The binder covered a face of β-strands and neighbouring loops, with exposed aromatic side chains in one region and an acidic patch in another. This surface belonged to an AHSA1-like (activator of Hsp90 ATPase) N-terminal domain-containing protein from green algae, the Chlorophyta. All structures and binding effects here were inferred by computation, not observed.

Target: MAKWCEKDPRWVVADREDGSNVNGWHWEEKNKVAWSRARLADLLEGLESPQEEGVGAQITGVTDLTGEALLTIRKGNKKFAVFDLTLTLAWAGRCGEESNEVKGEVKITEFASTNEEDEYHFEVSATGTGKEQDQLKQTVKRMRPAILKQLAVFVAEINQLQQ

Starting binder, a 71-residue design with three helices: DPKRRRREERFRELLDEVLDFLEDFESAEAKDFKRFLERFKNADVTRSERRAFLRRIREFLKEFRRKLKKQ

The first trial made the binder swaps Phe21Asn + Phe33Leu + Glu49Ser + Ala52Phe. Phe21, in helix 1, lay against target Trp27, Thr72, Arg74 and Phe80. Glu49 grazed target Cys5, Ala52 rested on it, and Phe33 had no regular partner. The set was expected to reduce affinity, and no reliable pose emerged. Losing the well-surrounded ring at 21 was a plausible cause, though not an isolated one.

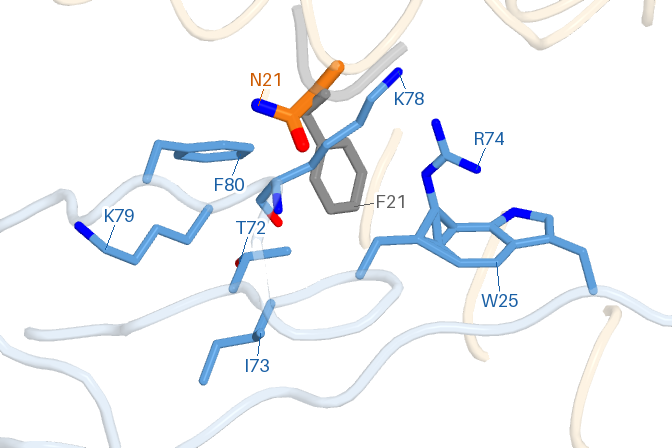
Phe21Asn near target Thr72, Arg74 and Phe80, with the old side chain gray, the new one orange and target residues blue. Each close-up shows one of several predicted models, with close polar atoms joined by dashes; a bond that most other predictions lack is treated as absent in the text.

Phe11Ile + Glu29Ile changed a helix 1 ring resting on target Thr114 and a helix 2 carboxylate close to target Asp18. A large reduction in affinity was expected, and the binder could not be placed confidently. Any relief of charge repulsion was apparently outweighed, perhaps by poorer packing at 11.

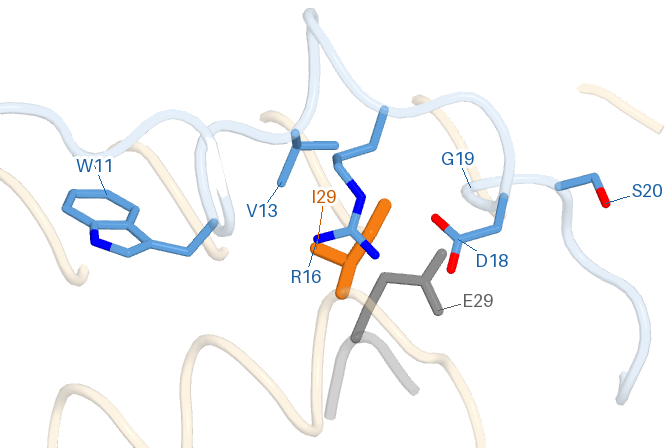
Glu29Ile near target Trp11, Arg16 and Asp18.

In Phe25Tyr + Arg51Gln, the loop phenylalanine had touched target Trp25 and Trp27, while the helix 3 arginine paired with target Asp84 and Glu110. Expected affinity hardly moved. Tyr25 kept the aromatic packing and hydrogen-bonded to the Trp25 backbone, and Gln51 replaced the salt bridges with a hydrogen bond to Glu110.

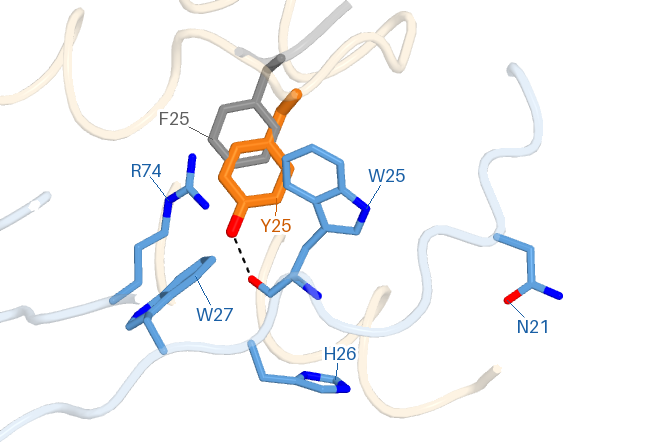
Phe25Tyr beside target Trp25, Trp27 and Arg74.

Arg56Phe + Leu61Ile altered helix 3, where Arg56 met target Trp11 and Leu61 met target Trp27 and Phe80. This pair was expected to reduce affinity. The binder shifted, Phe56 settled on target Pro9, and Ile61 kept Trp27 but left Phe80 for nearby strand residues. A β-branched side chain may have fitted less well between those rings.

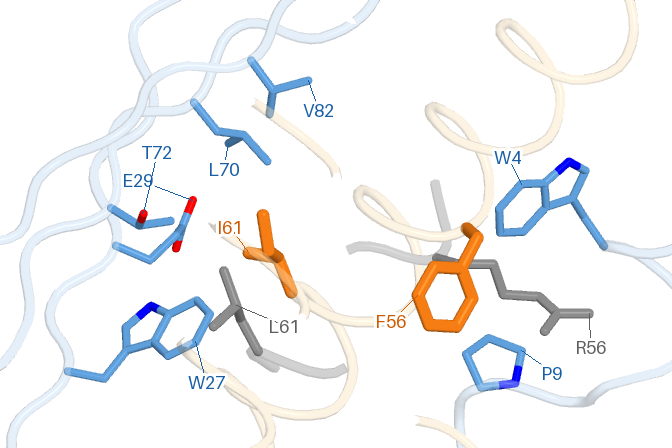
Leu61Ile and Arg56Phe with target Pro9, Trp27, Leu70 and Thr72.

Phe25Tyr + Phe33Tyr added hydroxyls to the ring on target Trp25 and Trp27 and to a helix 2 ring with no lasting target contact. Affinity was expected to stay about the same. Tyr25 now only brushed the target, and Tyr33 found no partner.

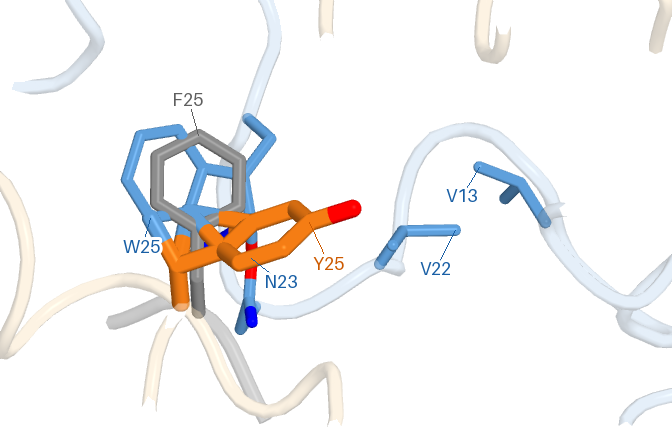
Phe25Tyr near target Asn23 and Trp25, with the old binder overlaid on the new pose.

Phe33Met + Phe53Trp involved residues in helices 2 and 3, neither steadily touching the target. Even so, the swaps were expected to reduce affinity, and the pose became uncertain. Interface contacts did not explain this; the binder's own packing may have suffered.

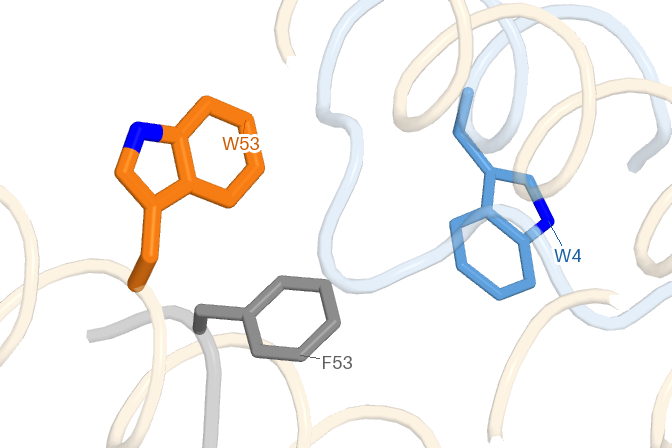
Phe53Trp near target Trp4.

Next came Arg10Ala + Phe64Leu. In helix 1, Arg10 formed a salt bridge with target Glu116 and hydrogen bonds to target Tyr120 and the Asn115 backbone. Phe64, in helix 3, leaned on target Trp27. The pair was expected to enhance affinity greatly and became the running best. Ala10 sat against Thr114, binder residues 9 and 10 made backbone hydrogen bonds with Glu116, and Leu64 retained Trp27. Binder Leu14 also reached target Phe80, and binder Asp20 paired with target Lys78. A small side chain perhaps let helix 1 seat closer, although the credit could not be divided between the swaps.

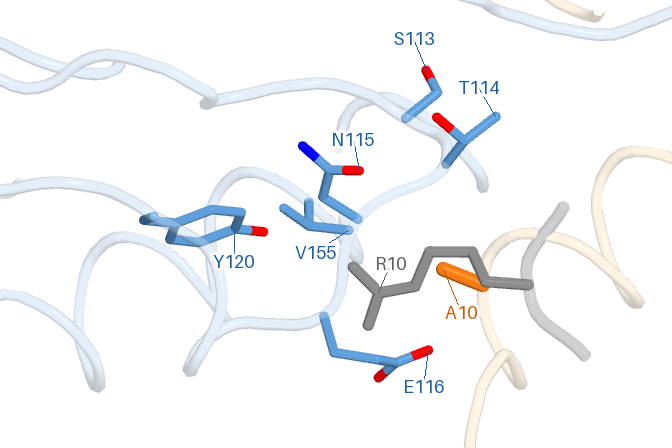
Arg10Ala beside target Thr114, Asn115, Glu116 and Tyr120.

On that new background, Leu54Arg + Arg56Asn replaced a helix 3 leucine lying on target Val82 and Thr114, and an arginine that no longer had a steady partner. Affinity was expected to fall sharply, and no dependable pose was found. Forcing a long, charged side chain into a nonpolar contact was the likelier problem.

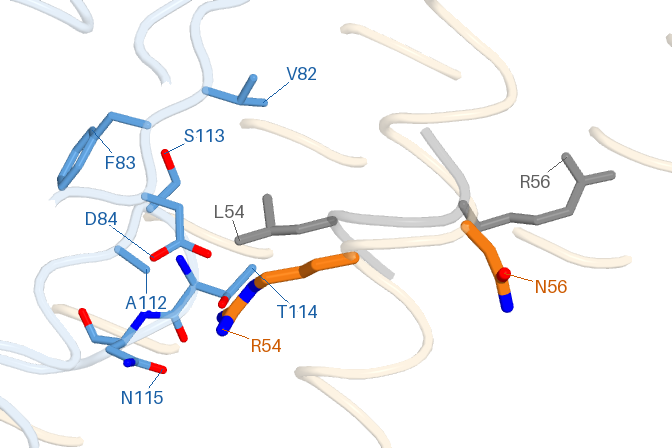
Leu54Arg and Arg56Asn overlaid on the earlier pose, with target Val82, Asp84 and Thr114.

Phe11Met + Phe36Tyr changed the ring on target Thr114 and a helix 2 ring then clear of the target. Here too, a steep reduction in affinity was expected. Met11 still reached Thr114 and Tyr36 stayed unengaged, but the binder moved and lost its backbone bonds to target Glu116. The rigid ring at 11 may have helped position helix 1.

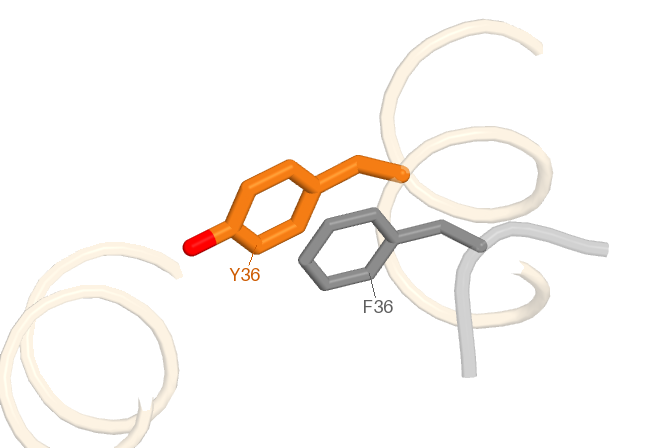
Phe36Tyr, with no target residue near enough to draw.

In Arg5Gln + Leu61Met + Arg65Pro + Lys70Arg, positions 5 and 70 lacked stable target contacts. Leu61 touched target Trp27, while Arg65 lay on that tryptophan, hydrogen-bonded to its backbone and paired with target Glu29. The combination was expected to reduce affinity severely and gave no trustworthy pose. Proline was the main suspect, since it cannot make arginine's contacts and tends to break helices.

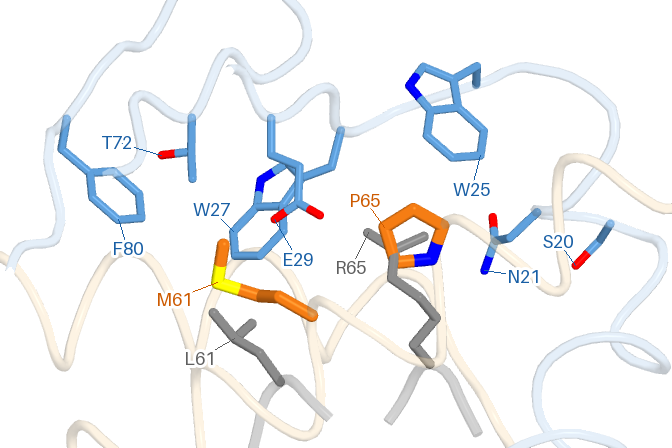
Leu61Met and Arg65Pro near target Trp27, Glu29 and Phe80.

Glu17Met + Leu61Phe exchanged a helix 1 glutamate skimming target Lys79 and Phe80, and the leucine on target Trp27. These swaps were expected to enhance affinity, and both were carried forward. In a shifted pose, Phe61 touched both Trp27 and Phe80, while Met17 remained peripheral. The larger ring probably filled the aromatic site better, though new binder contacts with target Trp11 could also have contributed.

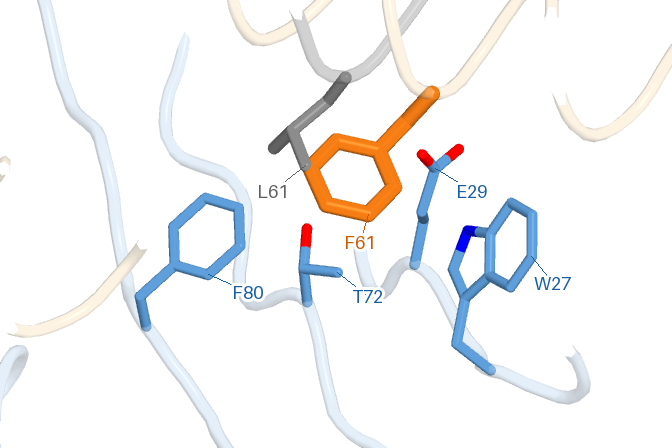
Leu61Phe with target Trp27, Thr72 and Phe80.

The following trial was Glu9Arg + Phe36Tyr + Arg51Lys + Arg56Asn. Glu9 made a backbone bond with target Glu116, Arg51 bridged target Asp84 and Glu110, and Phe36 and Arg56 had no firm partners. Affinity was expected to rise again, making this the running best. Arg9 and Lys51 preserved the old interactions, Tyr36 met target Trp11, and Asn56 grazed target Cys5. As the pose adjusted, binder Arg47 gained target Glu110 and binder Phe53 reached target Thr114. A positive charge at 9 may have suited the acidic surroundings. The acceptance of Tyr36 and Asn56 also pointed to Phe11Met and Leu54Arg as the sources of the earlier losses.

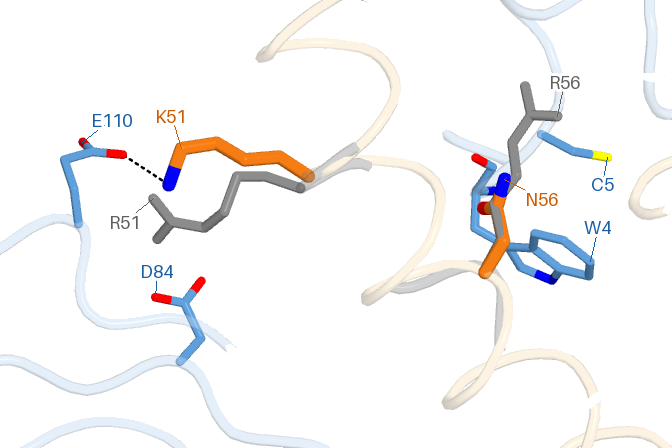
Arg51Lys and Arg56Asn near target Cys5, Asp84 and Glu110, with the old binder overlaid on the new pose.

Ala28Lys + Arg50Lys changed a helix 2 alanine just reaching target Asp18 and a helix 3 arginine engaging target Thr114, Asn115 and Glu119. No clear change in affinity was expected, so the running best stayed. Lys28 remained marginal, and Lys50 lost Asn115 but kept Thr114 and the Glu119 salt bridge, which apparently sufficed.

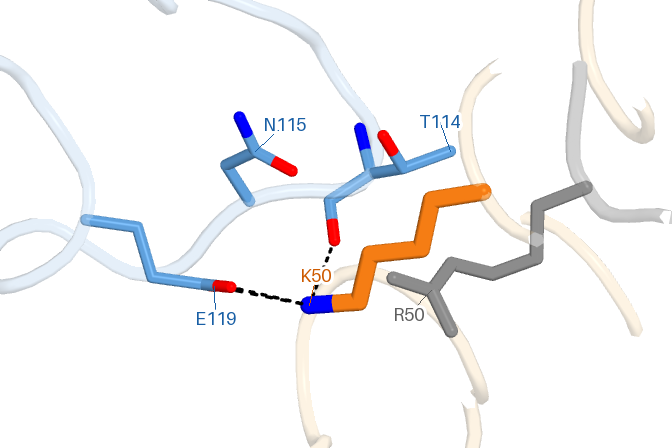
Arg50Lys with target Thr114, Asn115 and Glu119.

Phe11Ile + Glu26Ala revisited the ring on target Thr114, along with a loop glutamate at the fringe of target Trp25. The pair was expected to reduce affinity. Ile11 still touched Thr114 and Ala26 stayed peripheral, but the binder shifted, parting its Leu14 from target Phe80 and breaking its Arg50 bond to the Thr114 backbone. Again, phenylalanine seemed to support the placement of its neighbours.

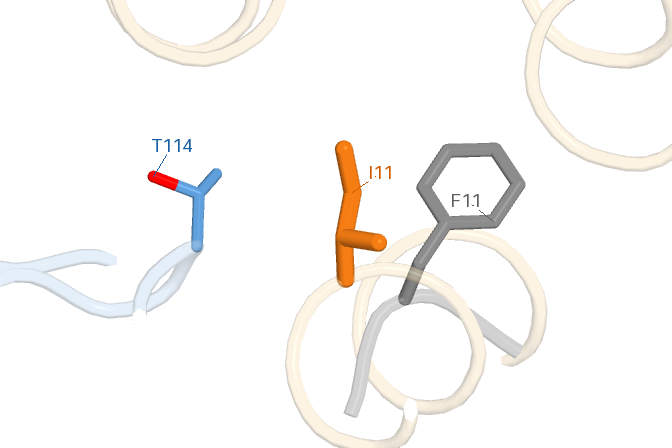
Phe11Ile beside target Thr114.

Val18Gln + Phe61Ser put polar groups in place of a helix 1 valine on target Phe80 and the ring spanning target Trp27 and Phe80. Expected affinity dropped heavily. Gln18 still lay on Phe80, and Ser61 hydrogen-bonded to target Trp27 and Glu29. Those bonds were probably poor compensation for the lost hydrophobic packing.

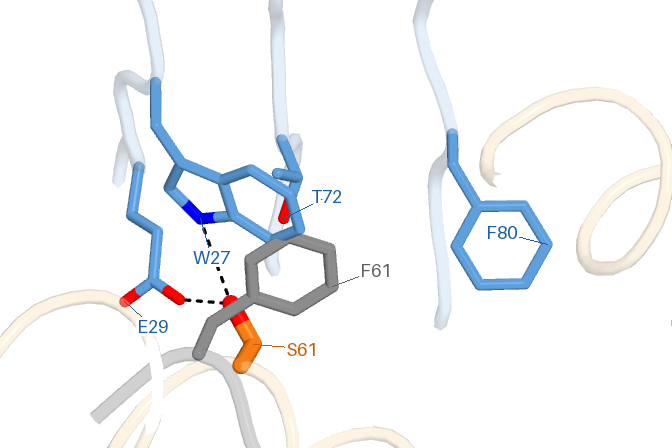
Phe61Ser with target Trp27, Glu29 and Phe80.

In Phe25Tyr + Glu59Lys, Phe25 had contacted target Trp25, Trp27 and Arg74, while Glu59 in helix 3 had no steady partner. The swaps were expected to leave affinity essentially unchanged. Tyr25 kept only Trp25, which binder Leu22 and Leu64 now also reached, perhaps making up the difference. Lys59 stayed free.

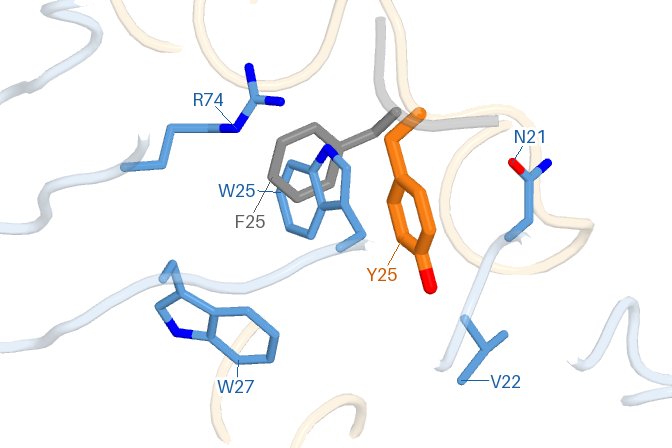
Phe25Tyr near target Trp25, Trp27 and Arg74.

Glu26Asp + Ala28Leu altered residues that only brushed target Trp25 and Asp18, respectively. Little difference in affinity was expected. Asp26 remained at the rim and Leu28 made no lasting contact, consistent with a tolerant edge.

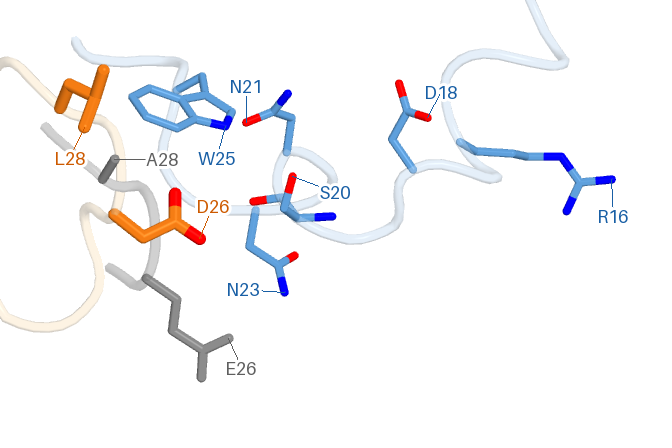
Glu26Asp and Ala28Leu near target Asp18, Ser20, Asn21 and Trp25.

The best design overall carried Glu9Arg + Arg10Ala + Glu17Met + Phe36Tyr + Arg51Lys + Arg56Asn + Leu61Phe + Phe64Leu. It had a confidently modelled interface and was expected to bind far more strongly than the start.

Final binder: DPKRRRRERAFRELLDMVLDFLEDFESAEAKDFKRYLERFKNADVTRSERKAFLRNIREFFKELRRKLKKQ

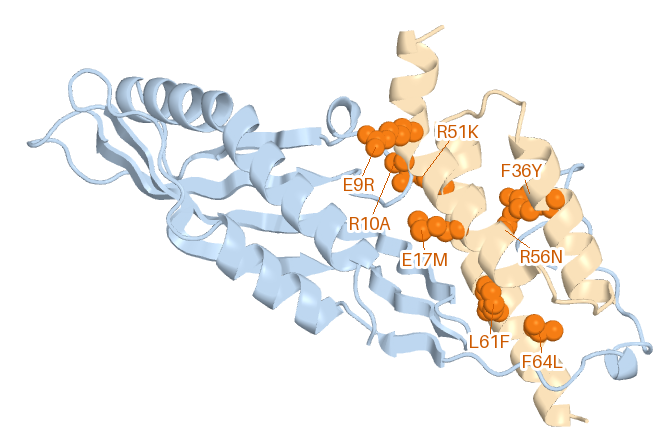
The whole final complex, with the target pale blue, the binder pale orange and side chains differing from the start as orange spheres.

The predictions favored hydrophobic cover over target Trp27 and Phe80, supplied by phenylalanines at binder positions 21 and 61 and aliphatic side chains at 14, 18, 57 and 64. Either phenylalanine or tyrosine served at 25. Around target Thr114 and Val82, they favored Phe11, Leu54 and a small residue at 10, with the helix 1 backbone bonding to target Glu116. Basic residues at binder positions 47, 50, 51 and 58 matched target Glu68, Asp84, Glu110 and Glu119, while binder Asp20, Glu23 and Asp24 met target Arg74 and Lys78. Although such swaps were always tested alongside others, the predictions argued against polar or charged residues at 18, 21, 54 and 61, replacing the ring at 11, and proline at 65.